The target was the minor tail protein.

Target sequence: MKITAEPRSDQWNADDFTSGPRTFTVAGVTDGTAEQKYDIQLVEGEGRAWRPPLTMIRVLIAAWGDESKAWIGRRVTLYQDPTVRFGRDVIGGIRISHLSHIDKPLNVKVTTTRGKREPVTVQPLKEPAPAPKPAANTIPDDVKANTERAVAEGTIDQYIAWLNENNAPDYIVDYVIERKRA

Starting binder sequence: SGILARIVLRRLKRFEEEGLAYSEEFNEYLRKAALYFTEEEVKRMMENSPYKKYLMVLLGFVRANQ

Backbone model:
Amino acid sequence: MKITAEPRSDQWNADDFTSGPRTFTVAGVTDGTAEQKYDIQLVEGEGRAWRPPLTMIRVLIAAWGDESKAWIGRRVTLYQDPTVRFGRDVIGGIRISHLSHIDKPLNVKVTTTRGKREPVTVQPLKEPAPAPKPAANTIPDDVKANTERAVAEGTIDQYIAWLNENNAPDYIVDYVIERKRA
Amino acid sequence: SGILARIVLRRLKRFEEEGLAYSEEFNEYLRKAALYFTEEEVKRMMENSPYKKYLMVLLGFVRANQ
Repeated sequence: MKITAEPRSDQWNADDFTSGPRTFTVAGVTDGTAEQKYDIQLVEGEGRAWRPPLTMIRVLIAAWGDESKAWIGRRVTLYQDPTVRFGRDVIGGIRISHLSHIDKPLNVKVTTTRGKREPVTVQPLKEPAPAPKPAANTIPDDVKANTERAVAEGTIDQYIAWLNENNAPDYIVDYVIERKRA
Repeated sequence: SGILARIVLRRLKRFEEEGLAYSEEFNEYLRKAALYFTEEEVKRMMENSPYKKYLMVLLGFVRANQ
């Protein structure tokens, strides 16, 4: 086995951010190791995971909650902390500067390696503005009737294909797909 | 299923054209859509797709449902 001093290429490392911060979209969360409990998959991550320390996990939980399904599709800006200490404070990890889906700056106190509580401030990352929501959509009675007939006749896939080809509104197509699944 | 894949890809195209990729509406759509696909189906959709980056979010929701 050839031995190398290079860091693992299957993860993002702090030195990857020497050219500045980078923004990523969360694609998933999987189990890590005892020391780095979670691997965070990133859309823009080039197949490399982010393996945050518990301090950064606590920031994510404070921002987005403790259910990792809610993190998928949300965005994070990561950077290398420019303050490096000689031997007494370990600061050289990847840190969070911005998170989507927070309305105002988030202030979190985290316990450092030396047991000292340090403030971490995370800024909002602006997400695309949602369009104004229309009034609640009602499924027309003829669509309900046609859907039930298609179920009874075993032709629901043909009905869905017809709706899609005729540019039926998305909420109509979704209704029929959900009925197919039931 | 080929029809559901075509529906998802068409809607992703509309989200992108409207500047709404990664919006809450976009994420919610893919979270719900994930109920209708296997991991293998999403991986097949991703091959040579211009929407691979968006389909990675769909794949994430599919895996989270397992």

All structures and binding effects here are model predictions, and experiments might show something different.

## Mutant 1

We begin with three binder substitutions: L to V at position 20, E to Q at 25 and N to Q at 65. Predicted affinity increased over the starting design, and all three were kept. Loop residue V20 only grazed target P128 and A129, as leucine had, while Q65 lost a faint touch with target K69. In helix 2, Q25 left the fringe of target K133 to rest against P130, a plausible but unisolated source of the gain.

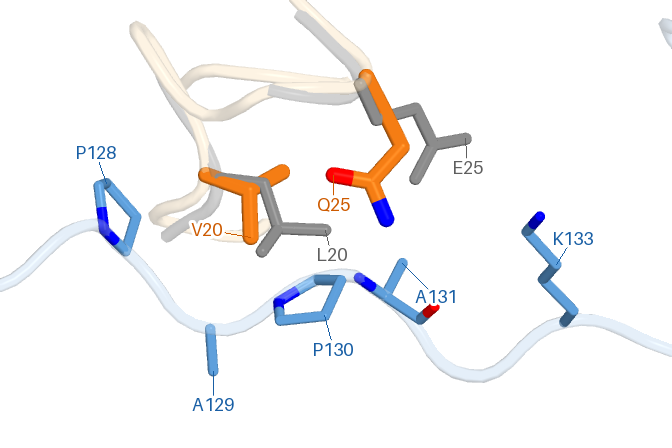
E to Q at 25 and L to V at 20 beside target P128 through A131 and K133, with old side chains gray, new ones orange and target residues blue. Throughout, dashed lines are the polar contacts of just the one model drawn; some don't hold up in repeat predictions, and the text doesn't count them.

## Mutant 2

E to Q at position 18 and Q back to N at 65 were evaluated for binding, and the prediction was favorable. Both were carried forward. Position 18, in helix 1, had no steady contact either way. In helix 4, the shorter N65 hydrogen-bonded to target K69, suggesting a better-placed amide.

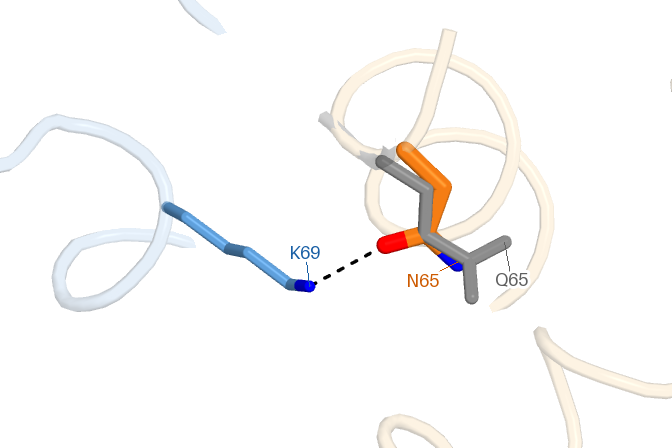
Q to N at 65 beside target K69.

## Mutant 3

According to the model, Y to D at position 36 with F to L at 61 increased binding, making this the best design so far. In helix 2, tyrosine had lain against target I177 and R181; aspartate instead formed a salt bridge with R181, probably a better use of that positive charge. In helix 4, leucine preserved phenylalanine's hydrophobic contact with target I72.

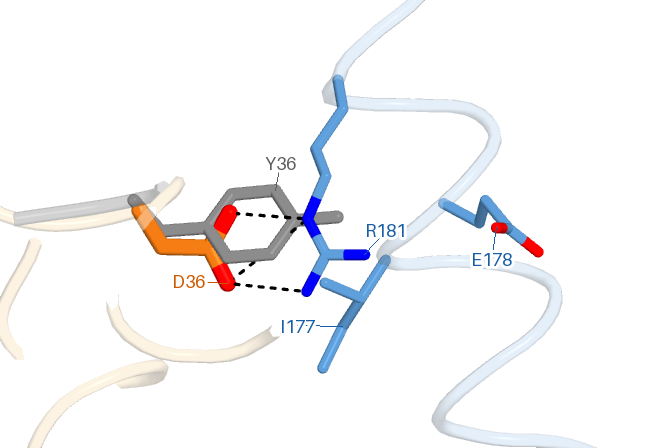
Y to D at 36 near target I177, E178 and R181.

## Mutant 4

R to E at position 31 with L to V at 61 was thought to leave the binder less able to bind, and was dropped. Glutamate removed a like-charge pairing between helix 2 and target R74 but found no partner. Valine still reached target I72. Elsewhere, binder E24 lost its hydrogen bond to target H101, which may have outweighed any relief.

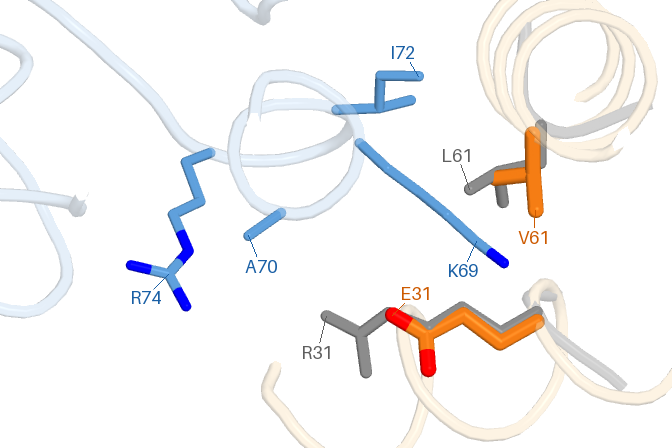
L to V at 61 and R to E at 31 near target K69, I72 and R74.

## Mutant 5

With K to P at position 32 and L to A at 61, predicted affinity fell below the best design so far. The backbone hydrogen bond from binder position 32 to target R181 disappeared, perhaps because proline distorted helix 2. Alanine seemed too short to cover target I72.

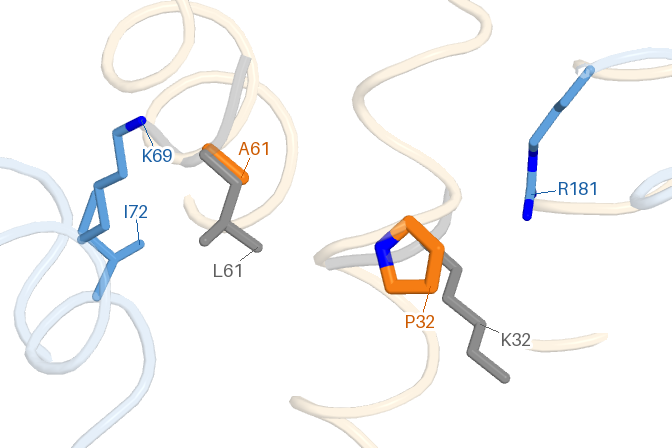
L to A at 61 and K to P at 32 near target K69, I72 and R181.

## Mutant 6

For L to P at position 35 and N to P at 65, the computed call was unfavorable. The binder lost both leucine's contact with target R181 and asparagine's hydrogen bond to target K69. Proline lacks a backbone NH, so it may also have strained helices 2 and 4.

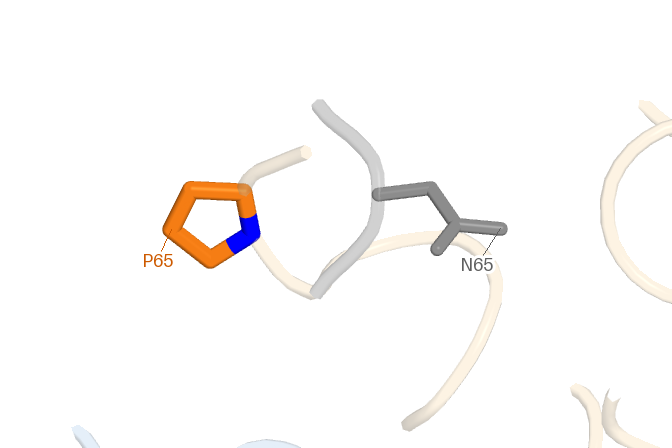
N to P at 65, with the old binder overlaid on the new pose and no target residue close enough to draw.

## Mutant 7

In the model, S to D at position 23, E to P at 24 and D to N at 36 greatly decreased binding. Loop residue 23 had been marginal, but E24, in helix 2, had held a salt bridge to target R74 and a hydrogen bond to H101; proline kept neither. Binder N36 offered target R181 only a hydrogen bond. Losing both salt bridges was probably costly.

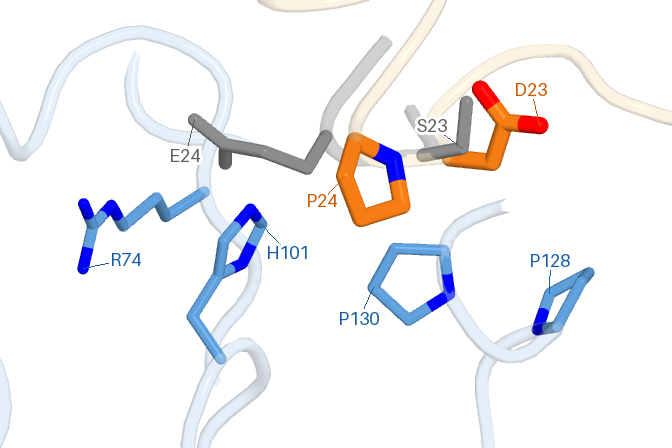
E to P at 24 and S to D at 23 near target R74, H101 and P128.

## Mutant 8

E to L at position 24 with A to F at 64 was expected to weaken the binder's hold. Leucine still touched target H101 but could not replace glutamate's polar bonds. In helix 4, phenylalanine extended alanine's contact with target K69 to S68 and I72, apparently without making up the loss.

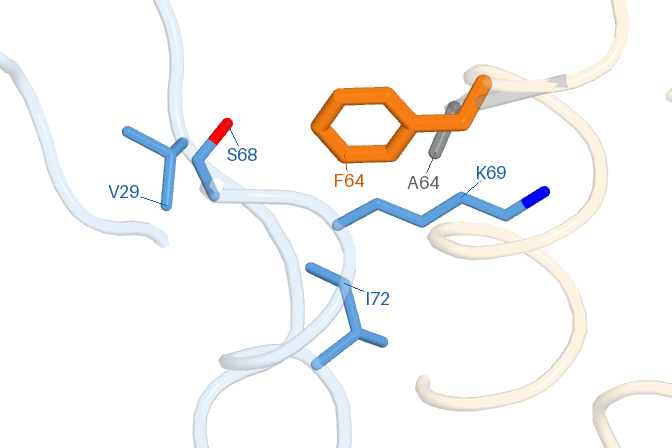
A to F at 64 near target S68, K69 and I72.

## Mutant 9

With R to E at position 10 and A to N at 64, predicted affinity roughly matched the best design so far, which stayed in place. In helix 1, glutamate hydrogen-bonded to target N164 as arginine had, so charge seemed secondary there. Binder N64 added a hydrogen bond to target S68 and contact with I72, for no net gain.

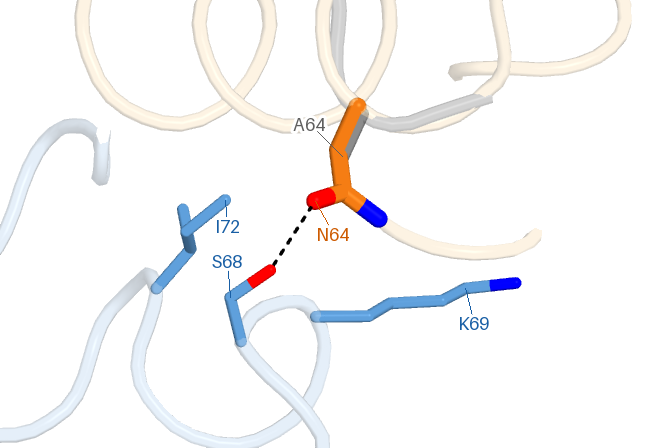
A to N at 64 beside target S68, K69 and I72.

## Mutant 10

The binding prediction for I to Q at position 7, A to Y at 21 and Y to N at 22 was unfavorable. Q7 hydrogen-bonded to target N164, but its helix 1 neighbor I3 lost its hold on target D157, A161 and N164. In the binder's loop, Y21 stayed peripheral, while N22 kept target R75 but lost T25, perhaps for want of a broad ring.

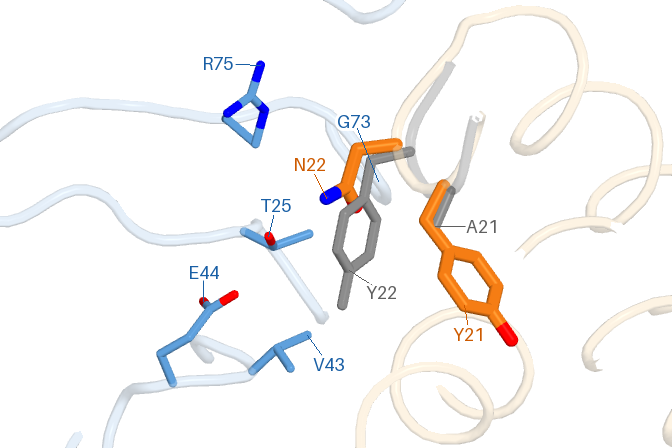
Y to N at 22 and A to Y at 21 near target T25, V43 and R75.

## Mutant 11

According to the model, M to E at position 56 with L to A at 61 decreased binding. Glutamate, in helix 4, still met target V43, though a charge is a poor match for that nonpolar side chain. Alanine again scarcely reached target I72, and binder N65 again lost its bond to target K69.

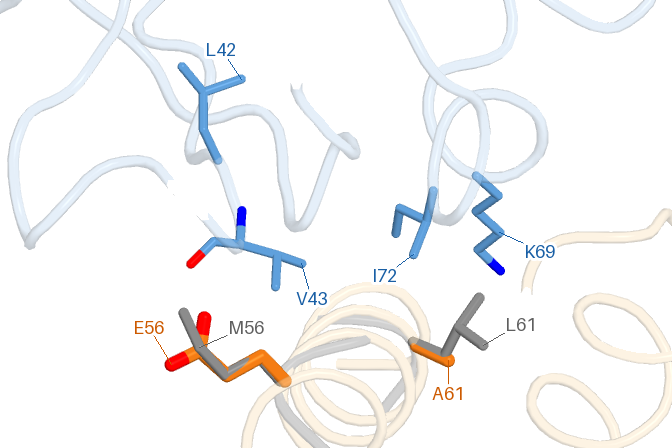
M to E at 56 and L to A at 61 near target V43, K69 and I72.

## Mutant 12

R to L at position 11, L to I at 35 and L to H at 61 were thought to leave the binder far less able to bind. R11, in helix 1, had formed salt bridges with target D170 and D174, while the leucines had touched target R181 and I72. The model could not place this mutant reliably, so contacts could not explain the drop.

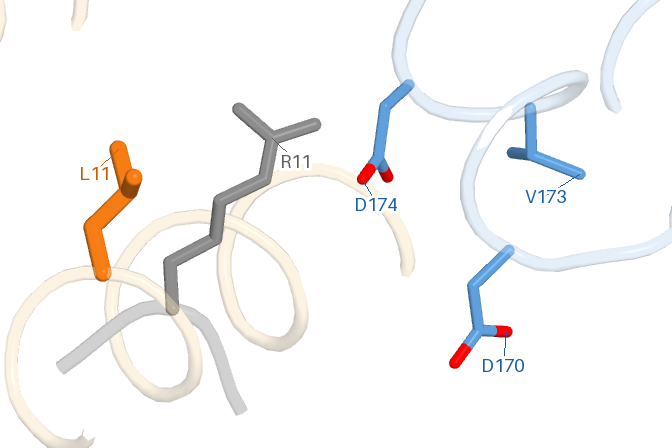
R to L at 11 near target D170, V173 and D174.

## Mutant 13

With K to Y at position 53, M to L at 56 and L to V at 61, all in helix 4, predicted affinity fell sharply. The binder shifted: Y53 met target Y79, S97, H98 and Q123, L56 moved from target V43 to P82, and V61 left target I72. The new contacts apparently could not replace the old arrangement.

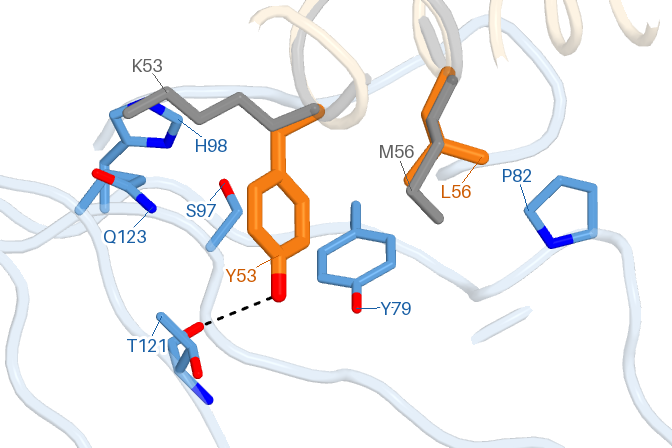
M to L at 56 and K to Y at 53 near target Y79, P82 and H98, with the old binder overlaid on the new pose.

## Mutant 14

For I to F at position 3, G to I at 60 and N to D at 65, the computed call was strongly unfavorable. The binder shifted again. F3 kept target D157, I160 and A161 but lost N164, and neither I60 nor D65 found a steady partner. Glycine had sat just off target A27 and I72, so bulk there may have displaced helix 4.

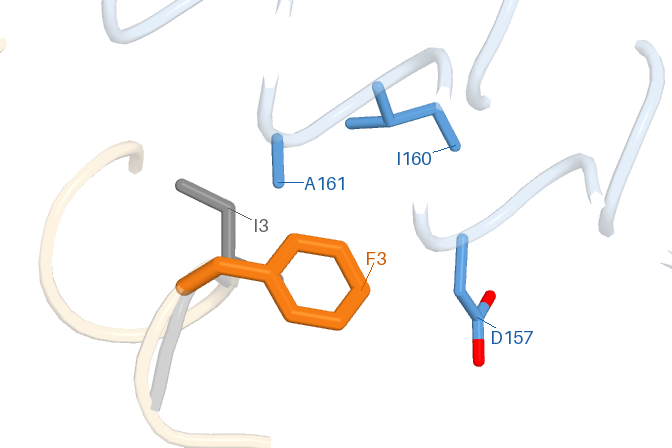
I to F at 3 beside target D157, I160 and A161, with the old binder overlaid on the new pose.

## Mutant 15

In the model, V to P at position 20 with G to A at 60 greatly decreased binding. Proline gave up the contact valine had by then made with target P128. Alanine pressed against target I72, while binder N27 lost its hydrogen bond to the backbone of target G73. Even a methyl group may have crowded this spot.

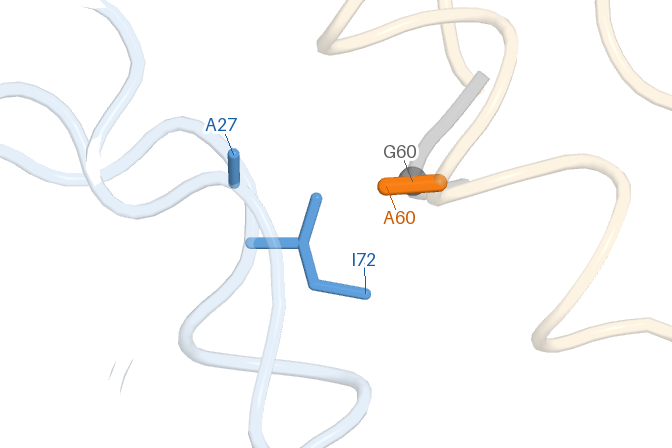
G to A at 60 beside target A27 and I72.

## Mutant 16

R to F at position 11 with R to Q at 14 was expected to leave the binder about as able to bind, and was not kept. Both helix 1 positions lost their salt bridges, though phenylalanine lay against target D174. Binder R10 switched from target N164 to a salt bridge with D170, possibly compensating.

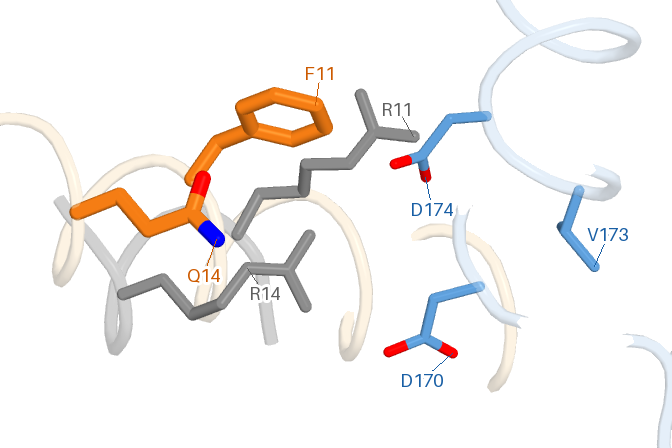
R to F at 11 and R to Q at 14 near target D170, V173 and D174.

## Mutant 17

With R to S at position 10 and G to F at 60, predicted affinity dropped steeply. Serine lost the hydrogen bond to target N164. Phenylalanine reached target A27, G28 and Q41, but binder N27 and V57 both let go of target G73, again suggesting crowding.

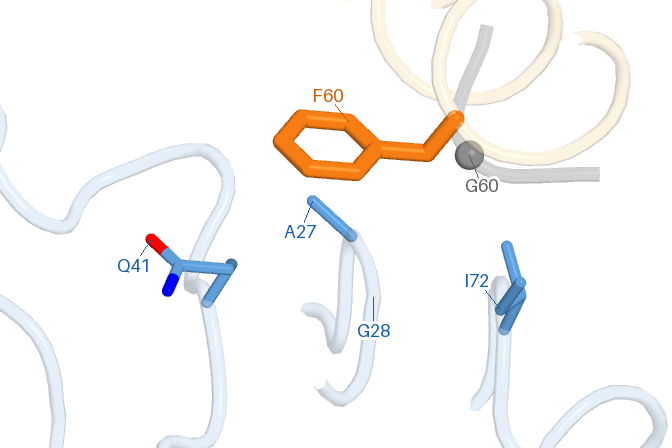
G to F at 60 near target A27, G28, Q41 and I72.

## Mutant 18

For R to K at position 14 and V to L at 20, the binding prediction was neutral, and neither was kept. Lysine preserved the salt bridge to target D170. Leucine only brushed target P128, A129 and A131, so valine's closer fit seemed to matter little.

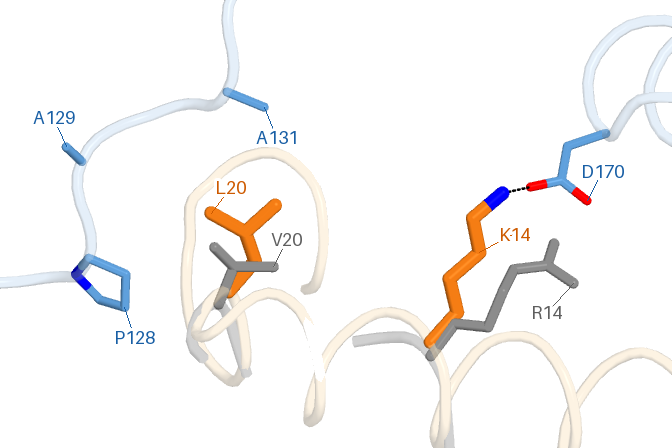
V to L at 20 and R to K at 14 near target P128, A129, A131 and D170.

## What the predictions favor

Mutant 3 was the best overall, with a confidently modelled interface and far better predicted binding than the start. It carried Q18, V20, Q25, D36 and L61.

Final binder sequence: SGILARIVLRRLKRFEEQGVAYSEQFNEYLRKAALDFTEEEVKRMMENSPYKKYLMVLLGLVRANQ

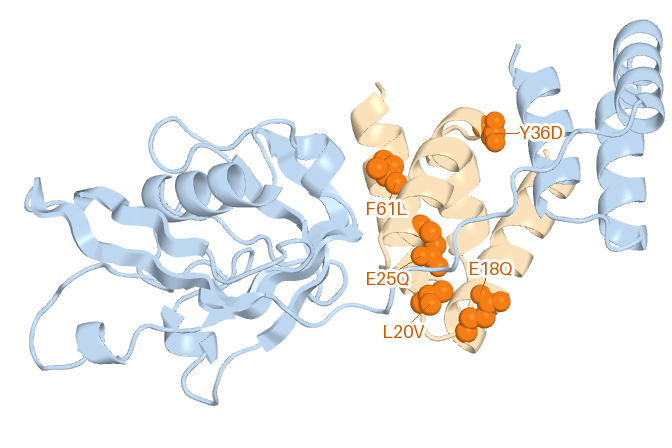
The final complex, with the target pale blue, the binder pale orange and side chains that differ from the start as orange spheres.

Substitutions always came in groups, so these preferences are inferences. In helix 1, the predictions favor nonpolar side chains at 3, 4 and 7 against the target's helices, a long polar one at 10, and a positive charge at 10, 11 or 14 facing target D170. In the following loop and helix 2, they favor an aromatic at 22 against target T25 and R75, an amide at 27 for the backbone of target G73, and acids at 24 and 36 for target R74 and R181, with leucine at 35 alongside.

In helix 4, they favor methionine at 56 against target V43, leucine at 61 against target I72, asparagine at 65 for target K69, and glycine at 60, where every replacement accompanied a large predicted loss. They argue against prolines in the contact helices, shrinking position 61, and removing the acids that meet the target's arginines.